Engineer: The site on the mRNA interferase YafQ mixes exposed strand backbone, greasy helix surface and charges of both signs. A nanobody has to cover the nonpolar parts while giving the polar groups partners to replace the water they lose.

The target sequence is: MLIIQTTKQFEKDYKKIFKSGQKDMEKIKKIMTQLANSEQLEEKHRDHILIGNHIGRRECHIESDWLLIYRFIDEDKIRFERTGSHSELFS

The starting nanobody is: QVQLVESGGGLVQAGGSLRLSCAASGFIFDIYNMAWYRQAPGKEREWVAAINLGGYSTRYADSVKGRFTISRDNAKNTVYLQMNSLKPEDTAVYYCNVVIEHDGTPGQRYWGQGTQVTVSA

Computed backbone of the complex, before any changes:
């Protein structure tokens, strides 16, 4: 069970989606739980390493346009950094 | 502000059961792991059980495996410890715990006030 870190921006992203009432927050919590347990995600979540100046960062899909950006820190931590649509996170 | 409030402790005979509760507030409960610790008189505080943010993965100290069950109710911002087959060695103050850590800051460990569990022979 990895130690969970968050960024302040992740908490803002999470609260915004929660308050919108438009998304099933159980989906993201399930994925976060699996990642924090060092479990492999199903292929449909398209978990992969980000490239370029994002060394060590990973991306997975909660839904087709609902992304989770995270990274592993040292051997014992996971940091959740961003969540939202592709345009919100990468424009 | 982060607050953890334990309840459900008391005096029970060996072989009995108790259920502890920890009401949490002041943080996004759903995205953090939660834990129970205990401290017997004259001893160091020791880890008892942990549950991950989704409630799907649990871990226990060897001394309590098979007797204690940790669970959580995210709708009520509450974590529980069901304690069965209690022994005098389980006598301690039980504490709820969360670690809240952000990028660039040291992790902050939060405790409740504790609840006393006393198991008589």
């Amino acid at each position: 069970m990895l130690i969970i870190q968050t960024t302040k921006q992740f908490e803002k992203d999470y609260k915004k989606i929660f308050k919108s009432g438009q998304k099933d927050m159980e989906k993201i919590k399930k994925i976060m739980t699996q990642l924090a347990n060092s479990e492999q995600l199903e292929e449909k979540h398209r978990d992969h390493i980000l490239i370029g100046n994002h060394i060590g960062r990973r991306e997975c899909h909660i839904e087709s346009d609902w992304l989770l950006i995270y990274r592993f820190i040292d051997e014992d931590k996971i940091r959740f950094e961003r969540t939202g649509s592709h345009s919100e996170l990468f424009s | 502000q982060v607050q953890l409030v334990e309840s459900g402790g008391g005096l029970v005979q060996a072989g009995g059961s108790l259920r502890l509760s920890c009401a949490a507030s002041g943080f996004i409960f759903d995205i953090y792991n939660m834990a129970w610790y205990r401290q017997a008189p004259g001893k160091e505080r020791e880890w008892v059980a942990a549950i991950n943010l989704g409630g799907y993965s649990t871990r226990y100290a060897d001394s309590v495996k098979g007797r204690f069950t940790i669970s959580r109710d995210n709708a009520k911002n509450t974590v529980y410890l069901q304690m069965n087959s209690l022994k005098p060695e389980d006598t301690a103050v039980y504490y709820c715990n969360v670690v809240i850590e952000h990028d660039g800051t040291p992790g902050q460990r939060y405790w409740g006030q504790g609840t006393q569990v006393t198991v008589s022979a």

Analyst: All structures and outcomes here are computed, not measured. Numbering is sequential along each chain, with no antibody scheme. Each candidate is compared with the parent, the best design so far, and edits are always to the nanobody.

Engineer: In CDR1, N33 rests on target M1, and in CDR3, D103 pairs its backbone with target T6. How does N33W + D103G rate?

Analyst: Very harmful, most likely. The prediction gives no reliable pose, so there are no new contacts to read. Tryptophan may crowd the site or glycine may loosen the loop, but the edits can't be separated.

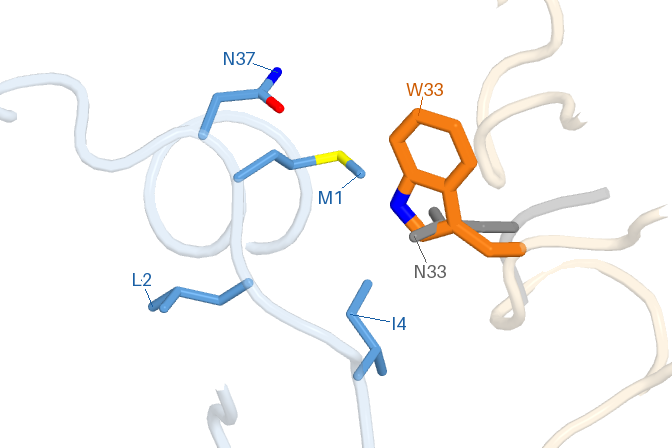
N33W beside target M1, L2, I4 and N37, with the old side chain gray, the new one orange and target residues blue. Throughout, dashed lines are the polar contacts of just the one model drawn; the text follows the consensus of the predictions, so the two can differ.

Engineer: E101 in CDR3 hydrogen-bonds to target Q5, pairs backbones with T6 and forms a salt bridge with K77. Is E101Y likely to make the binder stickier?

Analyst: No, likely less sticky. Again the pose is uncertain. An aromatic ring may fit poorly against this strand, though that is only an inference.

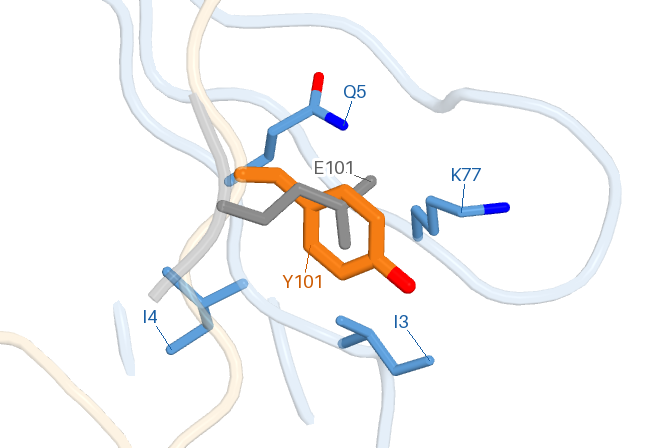
E101Y near target I3, I4, Q5 and K77.

Engineer: A50 in CDR2 has no steady target contact, while D103 has that backbone pairing. Is binding preserved, improved or reduced by A50G + D103T?

Analyst: Preserved, by prediction, so the parent stays. G50 makes no steady contact either, and T103 keeps the pairing with target T6, which needs no particular side chain.

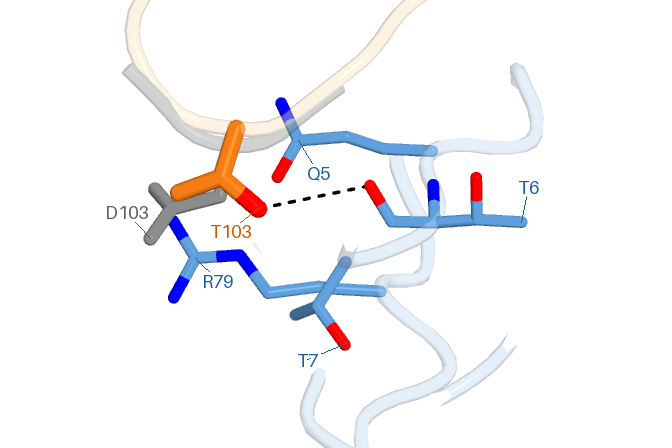
D103T near target Q5, T6, T7 and R79.

Engineer: Y32 in CDR1 hydrogen-bonds to target T6 and E11, and H102 in CDR3 only grazes T6, T7 and E11. Would Y32R + H102R hurt?

Analyst: No, it's predicted to help, and both edits go into the parent. Each arginine forms a salt bridge with target E11, and R32 keeps the hydrogen bond to T6. Positive charge around that carboxylate plausibly explains the gain, though neither edit can claim it alone.

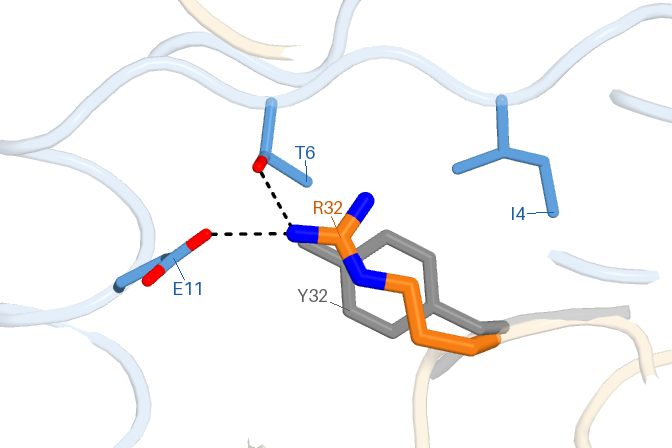
Y32R beside target I4, T6 and E11.

Engineer: S57 in CDR2 just brushes target N37. Should S57R go into the affinity-maturation round?

Analyst: Yes, it's expected to boost binding, and it joins the parent. R57 lies against target T33 and forms a salt bridge with E39. Arginine's length seems to bring a charge within reach that serine leaves unused.

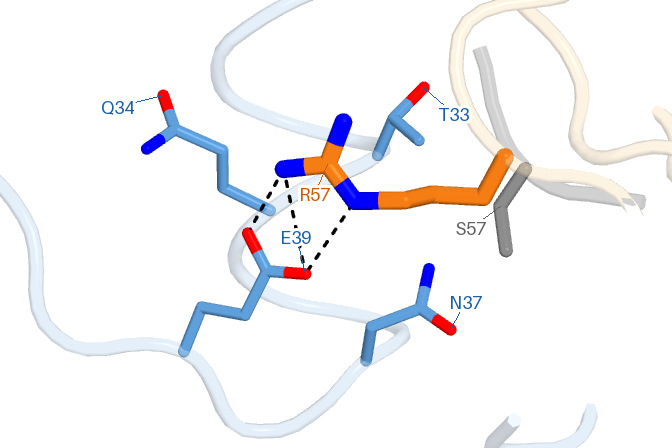
S57R near target T33, Q34, N37 and E39.

Engineer: R32 now hydrogen-bonds to target T6 and the I4 backbone, besides bridging to E11. What's your rating of R32H?

Analyst: Harmful, the prediction says. H32 holds no steady contact, and the binder's D103 loses its salt bridge with target R79. Histidine is shorter and mostly neutral, so it probably can't span the same partners.

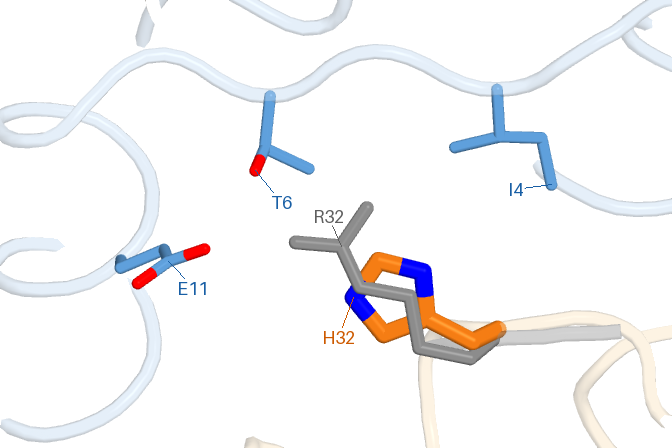
R32H beside target I4, T6 and E11.

Engineer: D30 in CDR1 forms a salt bridge with target K29. Y56 in CDR2 hydrogen-bonds to target E26 and covers K29, K30 and T33. Is D30E + Y56G likely to be stickier?

Analyst: No, likely less sticky. E30 gains a hydrogen bond to target Y14 and still touches K29, but the salt bridge goes. G56 loses the ring's contacts. Either loss could be responsible.

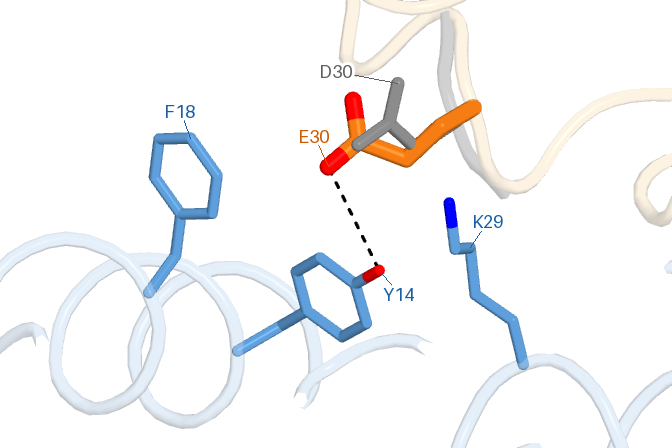
D30E near target Y14, F18 and K29.

Engineer: L53 in CDR2 nestles against target I4, K29 and M32. Does L53Y preserve, improve or reduce binding?

Analyst: It sharply reduces predicted binding. The pose shifts, with Y53 against target M1, I4 and A36 and hydrogen-bonded to the L2 backbone. The binder's I28 and I31 lose target K15 and Y14 respectively, and its D30 ends up near the like-charged target E26. The ring seems too large for leucine's niche, so its new contacts come at the expense of CDR1.

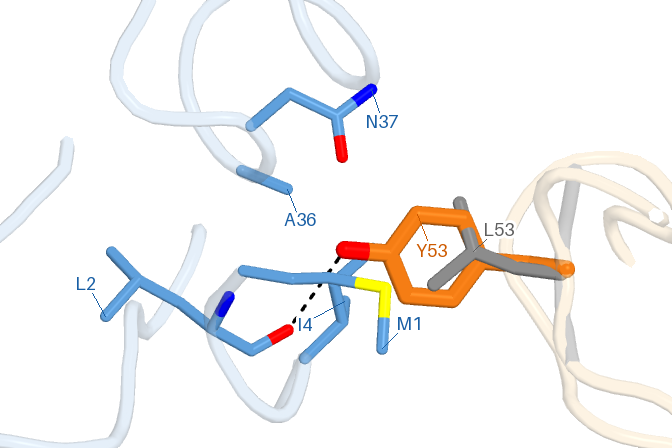
L53Y near target M1, L2, I4, A36 and N37, with the old binder laid onto the new pose.

Engineer: N33 makes only light contact with target M1, L2 and I4 in this parent. Would N33V hurt?

Analyst: Yes, it's predicted to hurt badly. V33 has no steady contact, the binder's N52 loses target T33 and N37, and its D103 loses the bridge to target R79. Asparagine's own light contacts don't explain so large a drop; perhaps it supports the surrounding loops.

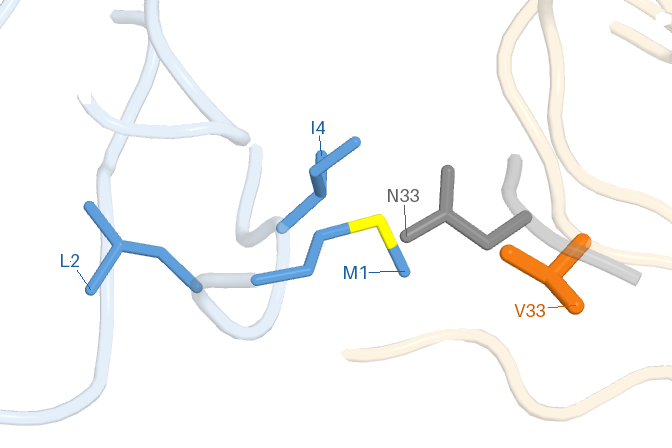
N33V beside target M1, L2 and I4.

Engineer: R59 in CDR2 leans on target M1. Does R59I belong in the maturation round?

Analyst: No, it seems to undermine binding in the model. I59 scarcely reaches target M1, while the binder's N52 and L53 also lose contacts. Reach may matter more here than being hydrophobic.

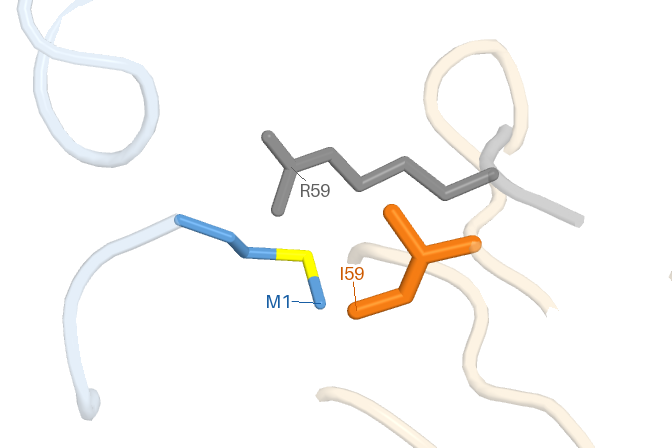
R59I beside target M1.

Engineer: R102 sits against target E11 in a salt bridge. How would you rate R102E?

Analyst: Harmful, most likely. E102 puts a negative charge beside target E11, presumably turning attraction into repulsion.

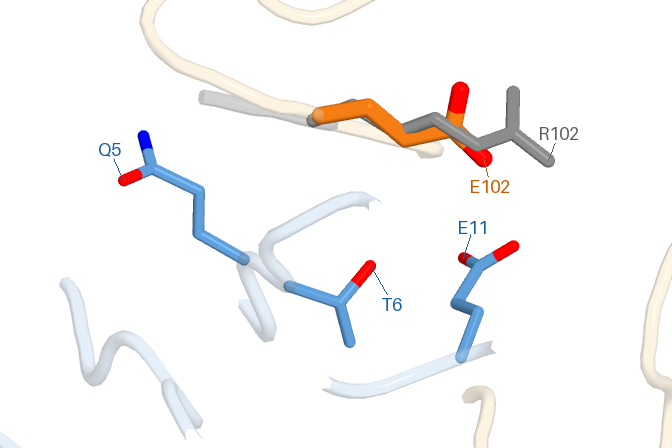
R102E near target Q5, T6 and E11.

Engineer: E101 hydrogen-bonds to target Q5 and bridges to K77, while D103 touches target T7 and bridges to R79. Both pair backbones with T6. Is E101S + D103T likely to be stickier?

Analyst: Yes, likely stickier, and both are carried forward. The salt bridges vanish, but the backbone pairing survives and S101 still hydrogen-bonds to target Q5. Exposed salt bridges can barely repay the cost of shedding water, so small neutral residues may serve better. D103T looks neutral alongside A50G, but in a different parent, so the credit stays shared.

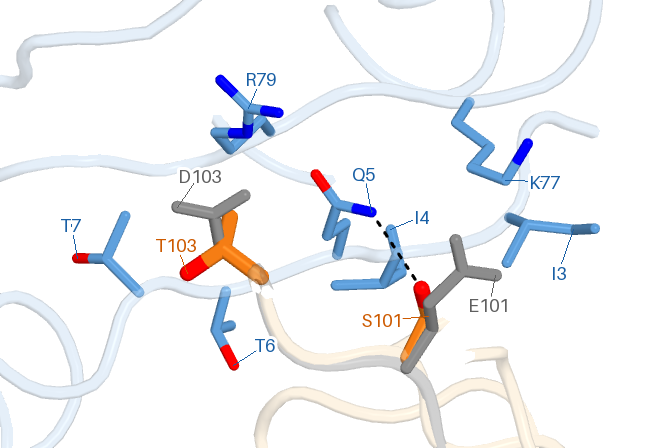
E101S + D103T along target I3 to T7, with K77 and R79.

Engineer: R32 engages target I4, T6 and E11, and R59 rests on target M1. Is binding preserved, improved or reduced with R32Q + R59T?

Analyst: Reduced, as modelled. Q32 only skims target I4, and T59 only skims M1. The result fits the losses on replacing either arginine alone, without showing which matters more.

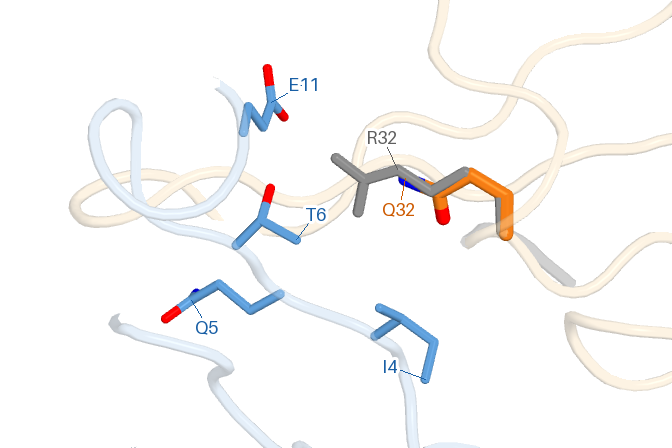
R32Q near target I4, Q5, T6 and E11.

Engineer: Y56 hydrogen-bonds to target E26 and covers K29, K30 and T33. S101 bonds to target Q5 and the T6 backbone. Would Y56E + S101Q hurt?

Analyst: Yes, the predicted loss is large. E56 trades the ring's contacts for a hydrogen bond to target N37. Q101 keeps the backbone pairing but drops the hydrogen bond to Q5. The binder's N52 and L53 lose contacts too, so both loops may contribute.

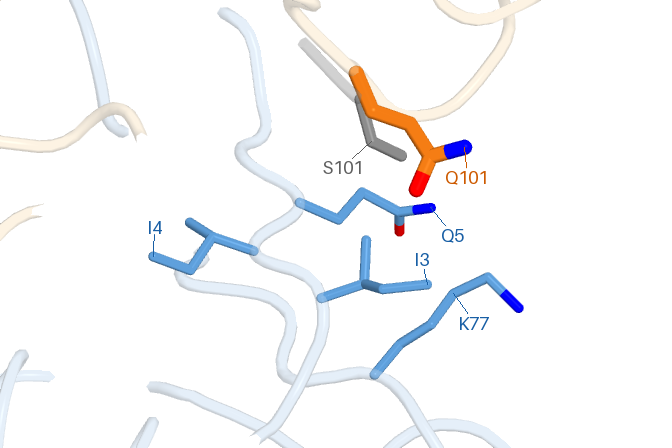
S101Q near target I3, I4, Q5 and K77.

Engineer: V99 in CDR3 is at the fringe of target I3, and R102 bridges to target E11. Should V99T + R102K go into maturation?

Analyst: Optional; predicted binding is about the same, and the parent stays. T99 settles against target I3 and K102 keeps the salt bridge, suggesting that either positive side chain can serve there.

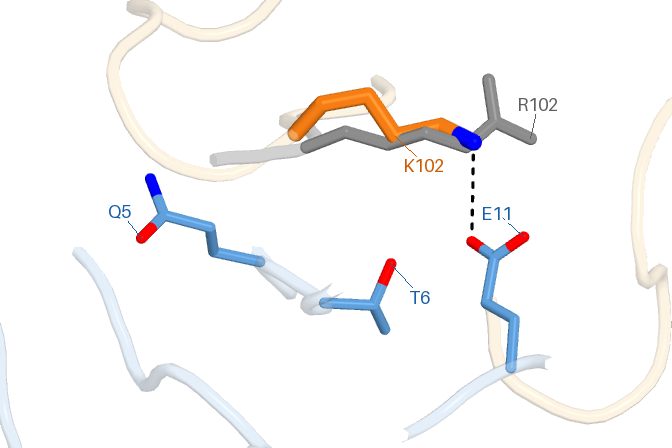
R102K near target Q5, T6 and E11.

Engineer: N52 in CDR2 touches target M1 and T33 and hydrogen-bonds to N37, while Y56 spans target E26, K29, K30 and T33. Rate N52T + Y56T.

Analyst: Neutral, most likely, so neither is kept. T52 retains only target M1, T56 just grazes T33, and the binder's R57 picks up target N37. The contacts don't explain why so much loss is tolerated. The tyrosine may be dispensable, or one edit may offset the other.

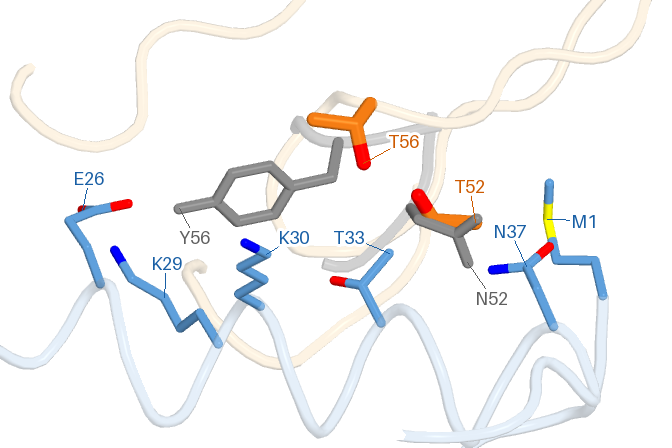
N52T + Y56T near target M1, E26, K29, K30, T33 and N37.

Engineer: R32 still bonds to target T6 and the I4 backbone and bridges to E11. Is the reversion R32Y likely to be stickier?

Analyst: No, likely less sticky. Y32 touches target I4 and hydrogen-bonds to T6 and E11, but lacks the salt bridge and the backbone bond. This isolates position 32: arginine is favored, probably for combining charge with hydrogen bonding.

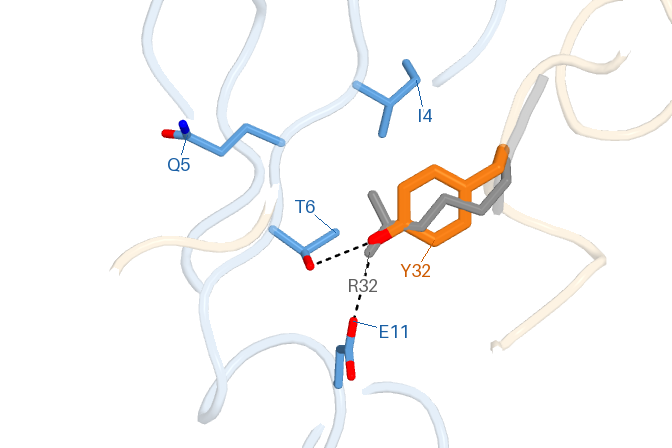
R32Y near target I4, Q5, T6 and E11.

Engineer: S101 bonds to target Q5 and the T6 backbone, and R102 bridges to target E11. Does S101L + R102H preserve, improve or reduce binding?

Analyst: The prediction is reduced binding. L101 keeps the backbone pairing and rests on target Q5 and K77, but its side chain can't hydrogen-bond. H102 offers E11 a hydrogen bond in place of the salt bridge. Either change could account for it.

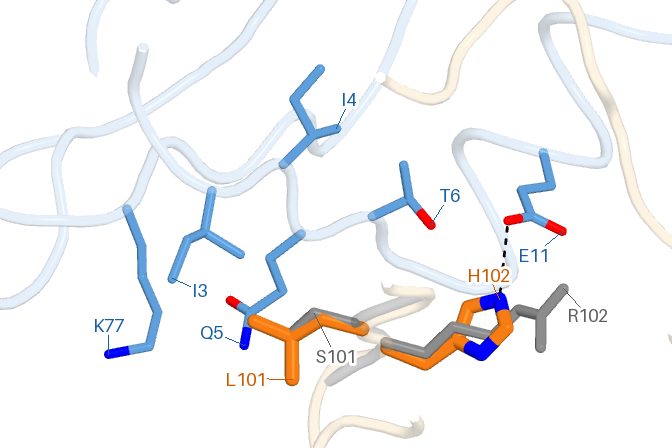
S101L + R102H near target I3 to T6, E11 and K77.

Engineer: N52 contacts target M1 and T33 and hydrogen-bonds to N37. Would N52G hurt?

Analyst: No, it should help, according to the prediction, and it is kept. G52 hardly meets target M1, and the binder's Y56 loses its bond to the target E26 backbone, so contacts don't explain the gain. Glycine may relieve strain in CDR2.

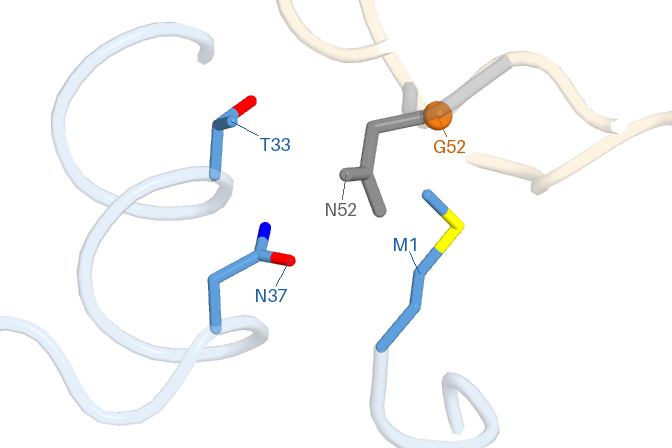
N52G near target M1, T33 and N37.

Engineer: Which design comes out best overall?

Analyst: The one carrying Y32R + N52G + S57R + E101S + H102R + D103T. It is predicted to bind far better than the start, with a confidently modelled interface.

Its sequence is: QVQLVESGGGLVQAGGSLRLSCAASGFIFDIRNMAWYRQAPGKEREWVAAIGLGGYRTRYADSVKGRFTISRDNAKNTVYLQMNSLKPEDTAVYYCNVVISRTGTPGQRYWGQGTQVTVSA

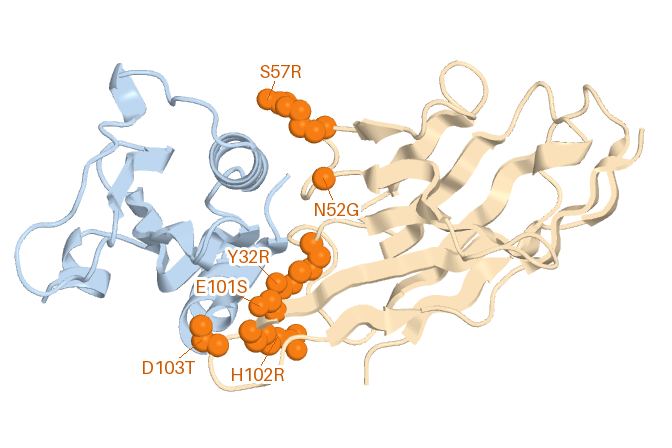
The whole final complex, with the target pale blue, the binder pale orange and side chains that differ from the start as orange spheres.

Engineer: So what does this target want from a binder?

Analyst: The predictions favor positive charge facing its acids: arginine at binder position 32 and arginine or perhaps lysine at 102 for target E11, and arginine at 57 for target E39. They favor backbone pairing with target T6 through small polar residues at binder positions 101 and 103, even without salt bridges to target K77 and R79.

On the nonpolar surface, the favored design keeps L53 against target I4 and M32, with the binder's I28 and I31, never varied here, against target Y14. It also keeps N33 and the long R59 beside target M1, D30 by target K29, and Y56 along that helix, though the evidence for those last two is less clear. Glycine is favored at binder position 52.

The predictions argue against an acid at binder position 102, aromatic bulk at 53 or 101, shorter or neutral replacements at 32 or 59, and replacing N33 with valine, however slight its contacts look.